Client: My target is a bacterial YHS domain-containing protein: MRLLSFILLALFTISITAQKTDYNLKKGYVAEGFDVTEYFNNKAIEGNKEFTTTYDGAKFKFASETNLQAFIKTPEKFVPQYGGYCAYAIADKGKKVSIDPETFEIRDGKLYLFYNSWGVNTLEKWNEEGAATLKKKADIEWKTVRNKH

The starting design is a 72-residue minibinder: QEEEDEEAKDDLKELLAAIDQGLLDDILQQLQNLHHHHHHHNSQQQRQLQRMQRKLQRLLRYHQRQQQRQQQ

Backbone model:
Amino acid sequence: MRLLSFILLALFTISITAQKTDYNLKKGYVAEGFDVTEYFNNKAIEGNKEFTTTYDGAKFKFASETNLQAFIKTPEKFVPQYGGYCAYAIADKGKKVSIDPETFEIRDGKLYLFYNSWGVNTLEKWNEEGAATLKKKADIEWKTVRNKH
Amino acid sequence: QEEEDEEAKDDLKELLAAIDQGLLDDILQQLQNLHHHHHHHNSQQQRQLQRMQRKLQRLLRYHQRQQQRQQQ
């Protein structure tokens, strides 16, 4: 009884102290305030201040009430991978790098965002180097940095 | 001036991020493309190079302002 209670308390304590996901917040919103649901319609569309919500401690903006309600119903479907940091940078070096909200990929039903500035497009590098392989690396690397700010 | 300085700092952070990812040679290639006007037929590439030129000009103005502050 005592040993089992201590083990259960320790497991419960670990769950309570789990840190939130670190999200890339520029201008206070994930994806720089682009509507994360519209990426799944293959569109990069800015959200509207009228249609916002908070999920997992991060603010999201949407282009319509319909899109906001779709997100609230199943937020995990639309939240970008790797906190909305550049997927290529996570895969390559486990680094949290800003993104261009118009440079994205939907892969296996998930949203990935990419750095694209200074004439360098990391979505192109992601595809050139092998997106499937880099996705596996990014999934591993993200576990290491997900909770660090 | 304060807004432009903040934009320049953001541009610098993005540049350093690209260098940290090992993309310096790619950046240098794009700078070379900016120098050669007659090689650009793609409108998307032209817009990207124009944005890059504006970022460079903003960084140069920011650097000049910092040097003037240090000499005062």
């Amino acid at each position: 009884m005592r040993l089992l209670s201590f083990i259960l308390l320790a497991l419960f304590t670990i769950s309570i102290t789990a840190q939130k996901t670190d999200y890339n917040l520029k201008k206070g919103y994930v994806a720089e305030g682009f509507d994360v649901t519209e990426y799944f319609n293959n569109k990069a569309i800015e959200g509207n201040k009228e249609f916002t919500t908070t999920y997992d401690g991060a603010k999201f903006k949407f282009a319509s009430e319909t899109n906001l309600q779709a997100f609230i119903k199943t937020p995990e479907k639309f939240v970008p991978q790797y906190g909305g940091y550049c997927a290529y940078a996570i895969a390559d070096k486990g680094k949290k790098v800003s993104i261009d909200p118009e440079t994205f990929e939907i892969r296996d039903g998930k949203l990935y965002l990419f750095y694209n500035s200074w004439g360098v497009n990391t979505l192109e590098k992601w595809n050139e180097e092998g997106a499937a392989t880099l996705k596996k690396k990014a999934d591993i690397e993200w576990k290491t940095v997900r909770n660090k700010h | 001036q304060e807004e432009e300085d903040e934009e320049a700092k953001d541009d610098l952070k993005e540049l350093l991020a690209a260098i940290d990812q090992g993309l310096l040679d790619d950046i240098l290639q794009q700078l070379q493309n900016l120098h050669h006007h007659h090689h650009h037929h793609n409108s998307q590439q032209q817009r990207q190079l124009q944005r890059m030129q504006r970022k460079l000009q903003r960084l140069l103005r920011y650097h000049q302002r910092q040097q003037q502050r240090q000499q005062q």

How does it sit?

Consultant: The structures and binding changes here are all computed by a model, not measured. Binder L15, M52, K55, L56 and L59 surround target W118. Helix 1 runs past target A89, V97 and Y115, and helix 2 covers target G119 and V120. Binder E14, D20 and D26 form salt bridges with target K26, K95 and K125, respectively.

Client: What do the binder edits E14P and L23F do in round one?

Consultant: They are predicted to weaken binding, and no reliable pose emerges. Proline cannot keep E14's salt bridge or its hydrogen bond to target S117, and may distort the helix. Phenylalanine may crowd L23's place against target V120 and K125.

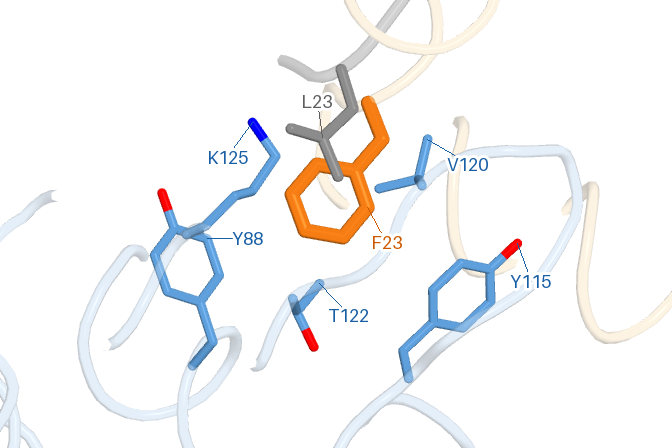
L23F near target V120 and K125, with the old side chain gray, the new one orange and target residues blue. Dashes in these pictures mark polar contacts in a single prediction; only those that persist from model to model count as bonds in the text.

Client: What about E14Y, D20Q, D26W and Q48L?

Consultant: That variant is less likely to bind, by the model. Its placement is uncertain, but removing the acids from all three salt bridges is a plausible cause.

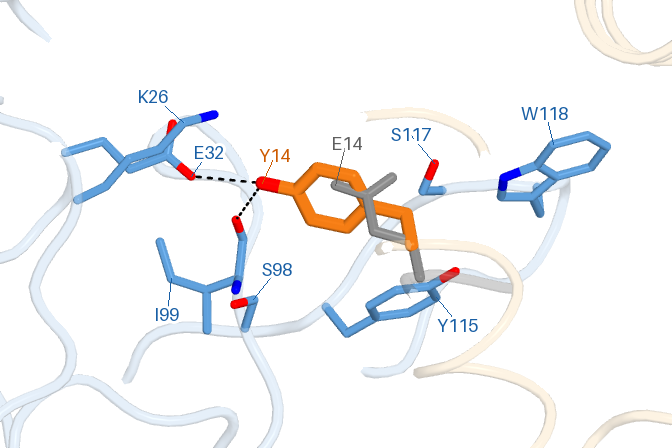
E14Y beside target K26, Y115 and S117.

Client: And L15A, A17I, I27V and Q30H?

Consultant: These are predicted to impair binding. Alanine would cover less of target W118 than L15 does, though with four edits and no dependable pose, that is only an inference.

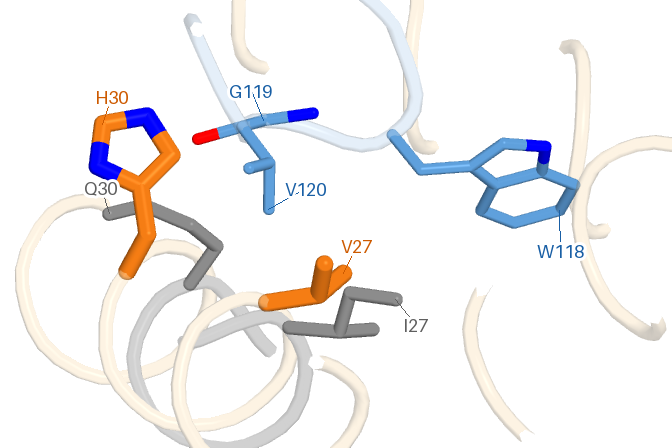
Q30H and I27V, laid onto the earlier pose, near target W118, G119 and V120.

Client: How do E14V, D26E, M52L and L56K fare?

Consultant: The result is expected to be a weaker binder, and the model cannot place it with confidence. Valine gives up E14's polar side chain, while lysine brings a charge to where L56 lies against target W118.

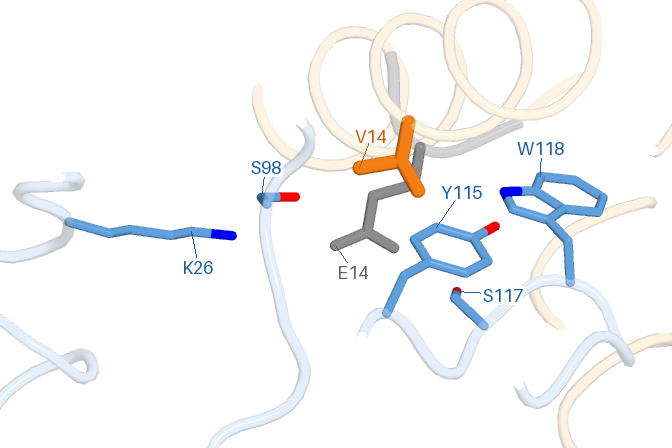
E14V with target K26, Y115 and S117.

Client: What happens with D11F, L23Q, I27A and Q30N?

Consultant: Binding is predicted to weaken, with no clear pose. L23Q and I27A both reduce the hydrophobic surface facing target V120, which may contribute.

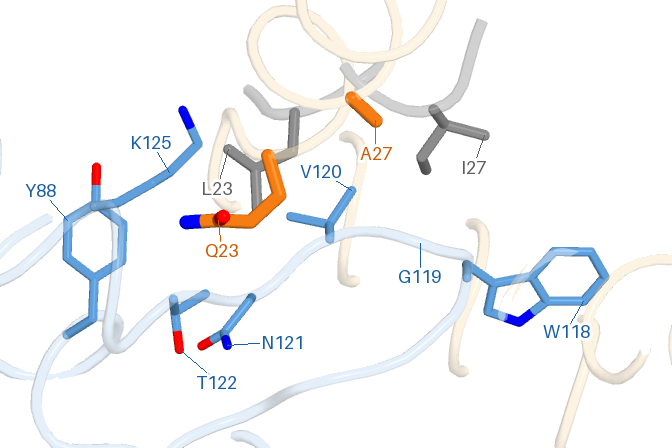
L23Q and I27A, laid onto the earlier pose, near target W118, V120 and K125.

Client: And E14N alone?

Consultant: Predicted binding is about the same. Asparagine keeps the packing and backbone hydrogen bond with target Y115, and bonds to target S98 in place of S117. Binder D10 takes over the salt bridge to target K26, which may make E14's charge dispensable.

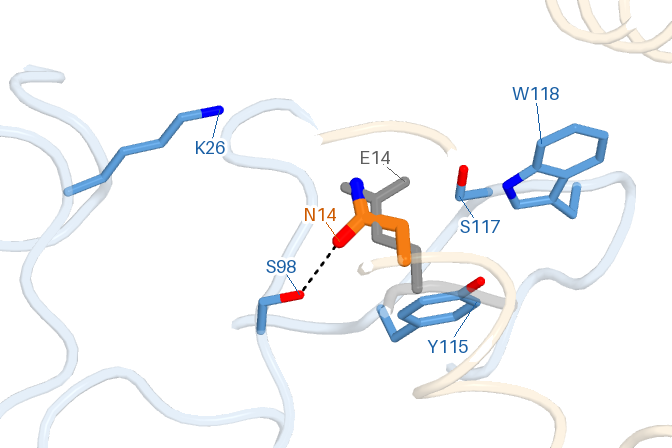
E14N among target K26, S98, Y115 and S117.

Client: What of L23I with L59F?

Consultant: The pair is predicted to impair binding, leaving the pose unresolved. Both side chains remain hydrophobic, so shape may matter, either at position 23 against target V120 or at 59 against target W118.

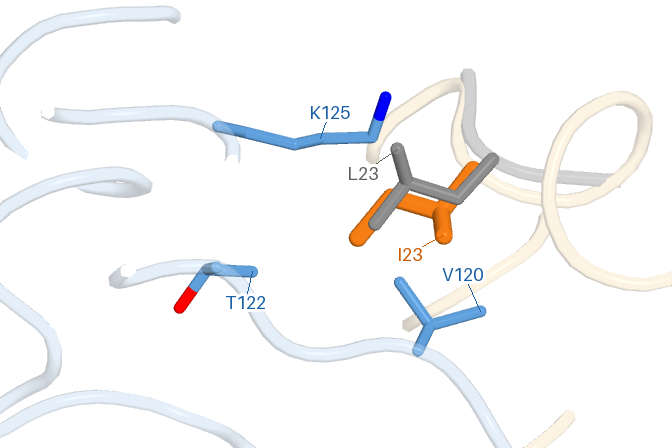
L23I, laid onto the earlier pose, near target V120, T122 and K125.

Client: Suppose E14N comes with Q30N?

Consultant: Expected binding is essentially unchanged. Q30 simply rests on target G119, whereas N30 also hydrogen bonds to the backbone of target W118 and G119. Those bonds bring no evident gain here, and neither edit is kept.

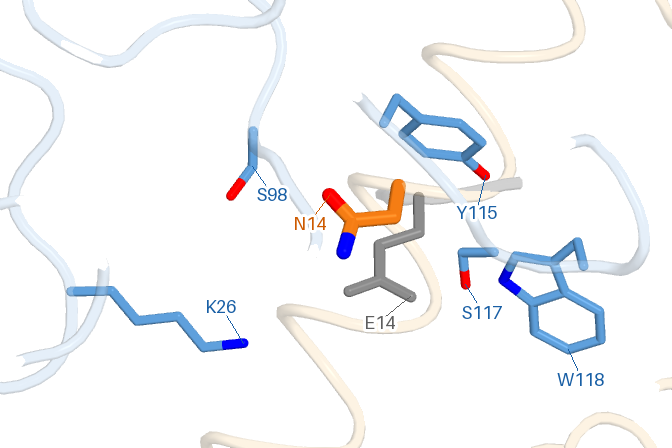
E14N near target Y115, S117 and W118.

Client: What does D26G do?

Consultant: It makes the design less likely to bind, by the model, and no firm pose remains. Glycine removes the salt bridge to target K125 and tends to loosen helices, so either effect could be responsible.

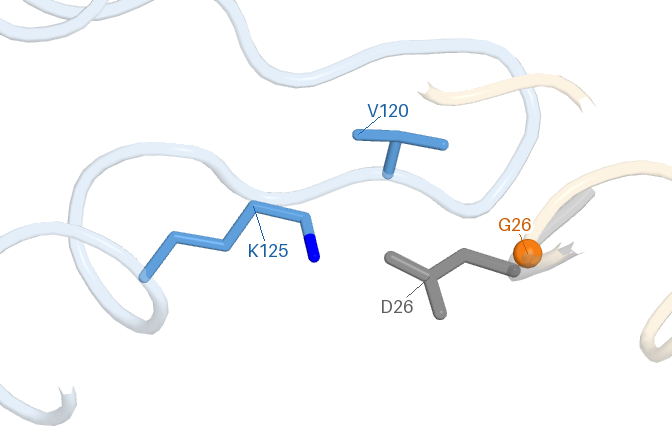
D26G beside target V120 and K125.

Client: And E14Q with L59K?

Consultant: They are predicted to weaken binding, without a trustworthy pose. Position 14 tolerates losing its charge in E14N, so I suspect the lysine replacing L59 against target W118, although it is not tested alone.

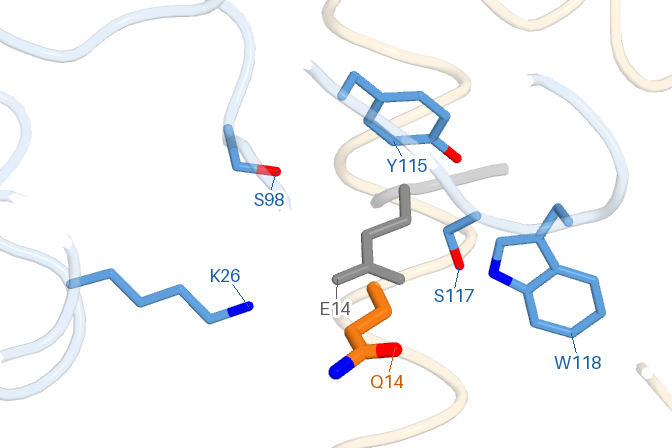
E14Q near target K26, Y115 and S117.

Client: How about I27V and M52I, still on the starting design?

Consultant: They are predicted to improve binding, and this becomes the current lead. I52 lies against target W118 as methionine does, and position 27 still only grazes target W118 and V120. Target Y115 gains packing from binder A17 and Q21 but loses it from E14. The binder may sit a little differently, but the contacts offer no clear explanation.

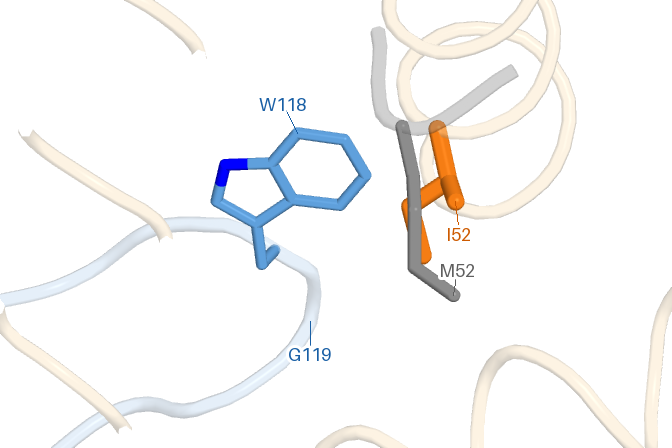
M52I beside target W118 and G119.

Client: What does Q21M do on that background?

Consultant: It is predicted to strengthen binding greatly, and joins the current lead. Methionine keeps glutamine's contacts with target A89, V97 and Y115 and also reaches T122. A flexible, nonpolar chain probably suits this largely hydrophobic pocket better than an amide, which is costly to take out of water.

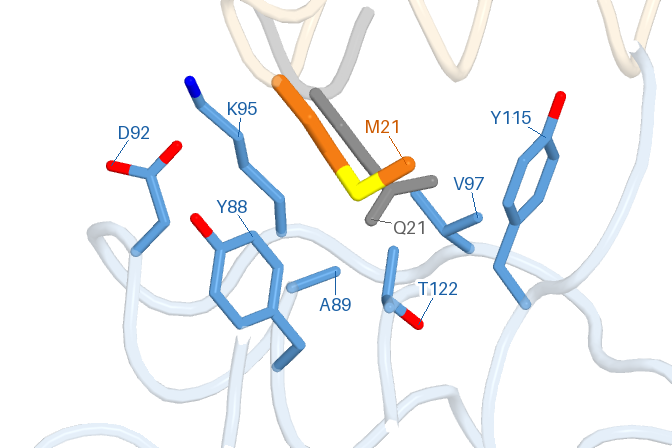
Q21M among target A89, V97, Y115 and T122.

Client: And D20E with D26E?

Consultant: Modelled binding stays about level, so the current lead stands. E20 keeps the contacts with target K95, and E26 keeps the salt bridge to target K125 while adding some packing. The longer acids seem to do the same jobs.

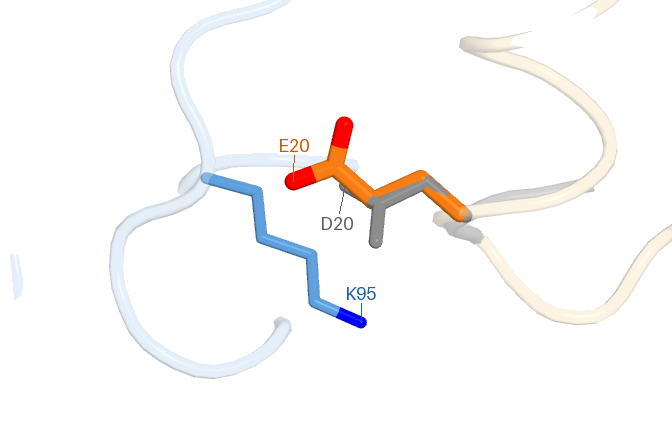
D20E beside target K95.

Client: What about A17F, M21F, Q30Y and Q48N?

Consultant: This is expected to be a much weaker binder. F21 keeps target A89 but trades V97, Y115 and T122 for Y88, D92 and K93, while F17 lies on V97 and Y115. Binder D20 loses target K95, and position 48 loses target G119. The rings may be too bulky to share the pocket, though no single edit can be blamed.

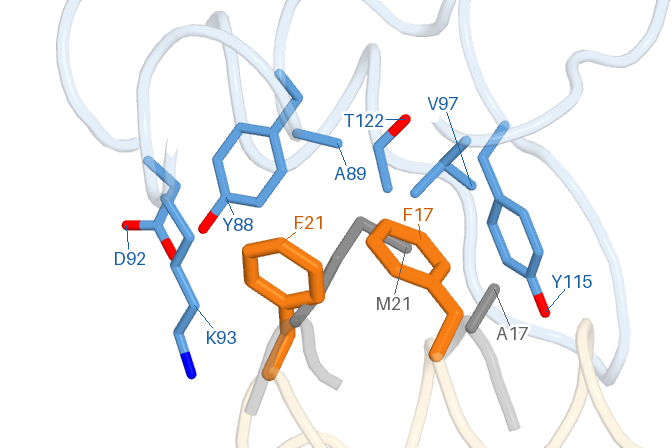
M21F and A17F with target Y88, A89, V97 and Y115.

Client: And D20E by itself?

Consultant: The model predicts no real change, and D20 stays. Either acid lies against target K95 and makes a backbone hydrogen bond with it, so extra length apparently adds little.

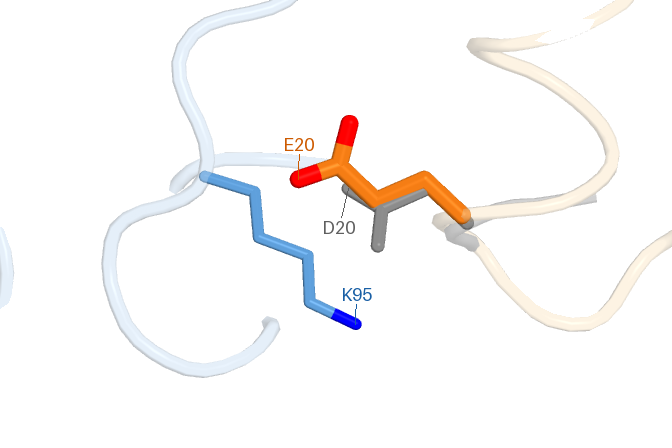
D20E with target K95.

Client: How do A18T and K55N fare?

Consultant: They are predicted to impair binding severely, with no convincing pose. Branched threonine may not fit where A18 meets target Y115, and asparagine lacks the long carbon chain that K55 lays against target W118.

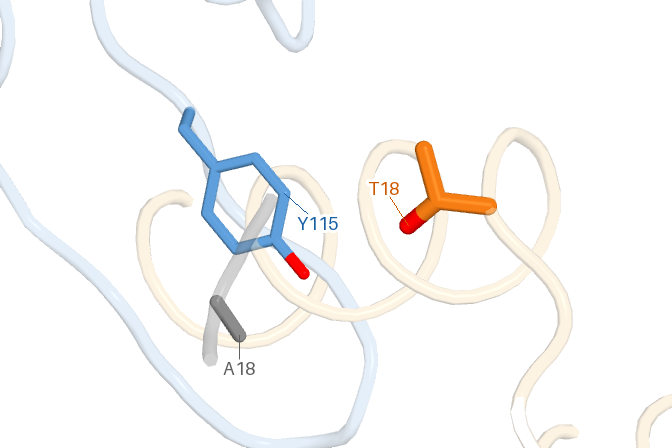
A18T, laid onto the earlier pose, beside target Y115.

Client: What of E14W, L23T and Q30H?

Consultant: That design is far less likely to bind, by the model. W14 spreads onto target S98 and I99 but loses the hydrogen bond to S117. T23 still touches target V120, with a smaller, more polar side chain. H30 stays on target G119, which binder Q48 leaves. The contacts do not single out a cause.

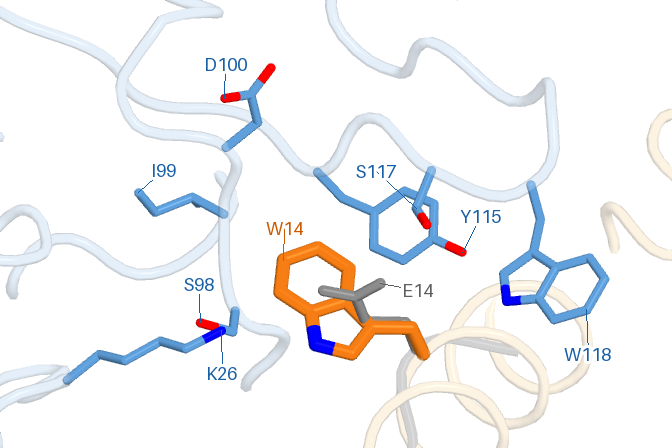
E14W among target S98, I99, Y115 and S117.

Client: And L24G, Q30N and H37G?

Consultant: Binding is predicted to improve, and all three enter the current lead. N30 adds hydrogen bonds to the backbone of target W118 and G119, while positions 24 and 37 have no lasting target contact before or after. The same bonds bring no gain in round eight, so the glycines or the changed background may matter.

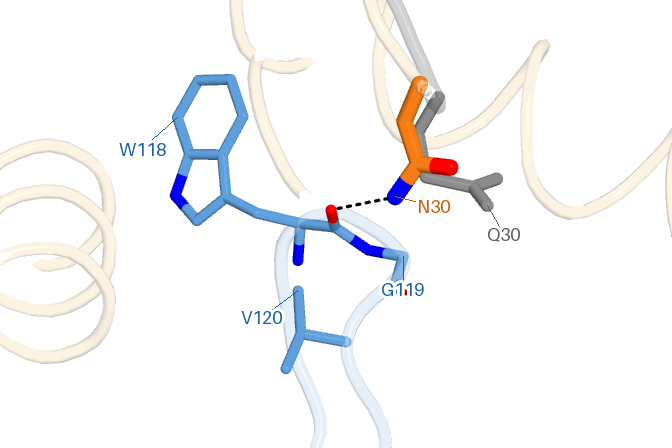
Q30N beside target W118, G119 and V120.

Client: What do E14N, L15F, H36N and Q48I do?

Consultant: They are expected to give a stronger binder, and all are kept. F15 replaces leucine against target W118, where an aromatic ring may fit better. N14 still touches target Y115 and S117, without the hydrogen bond to S117. I48 only brushes target G119, N36 makes no steady contact, and binder A18 loses its packing with Y115. The credit cannot be assigned to one edit.

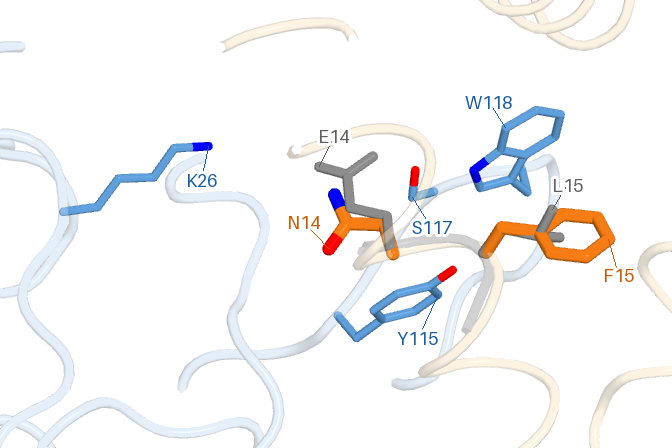
E14N and L15F near target Y115, S117 and W118.

Client: Which design is best overall?

Consultant: That one, which has a confidently modelled interface and is predicted to bind far more strongly than the start. It carries E14N, L15F, Q21M, L24G, I27V, Q30N, H36N, H37G, Q48I and M52I: QEEEDEEAKDDLKNFLAAIDMGLGDDVLQNLQNLHNGHHHHNSQQQRILQRIQRKLQRLLRYHQRQQQRQQQ

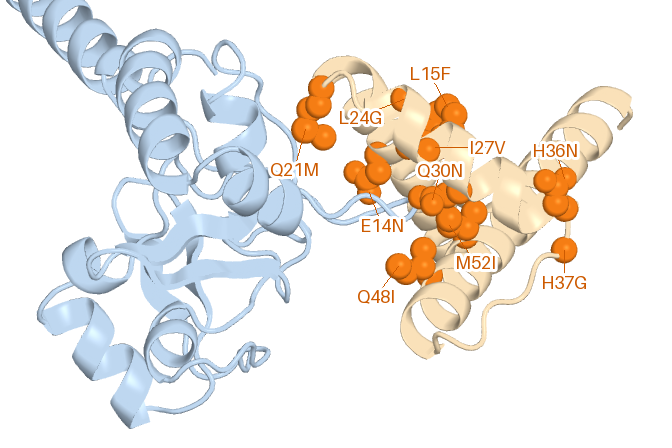
The final complex, with the target pale blue, the binder pale orange and side chains that differ from the start as orange spheres.

Client: So what does this target want from a binder?

Consultant: The predictions most clearly favor methionine at binder position 21, in the pocket formed by target A89, V97, Y115 and T122. They also favor enclosing target W118 in nonpolar surface, supplied by binder F15, V27, I52, L56, L59 and the carbon chain of K55, with L23 on target V120.

Around that core, they favor an acid at 26 for target K125, and accept either acid at 20. Glutamate or asparagine serves at 14, and asparagine at 30 can bond to the target's backbone.

They disfavor glycine at 26. With less certainty, because these edits come in groups, they also disfavor replacing L23, lysine at 56 or 59, paired aromatic rings at 17 and 21, and enlarging A18 while shortening K55.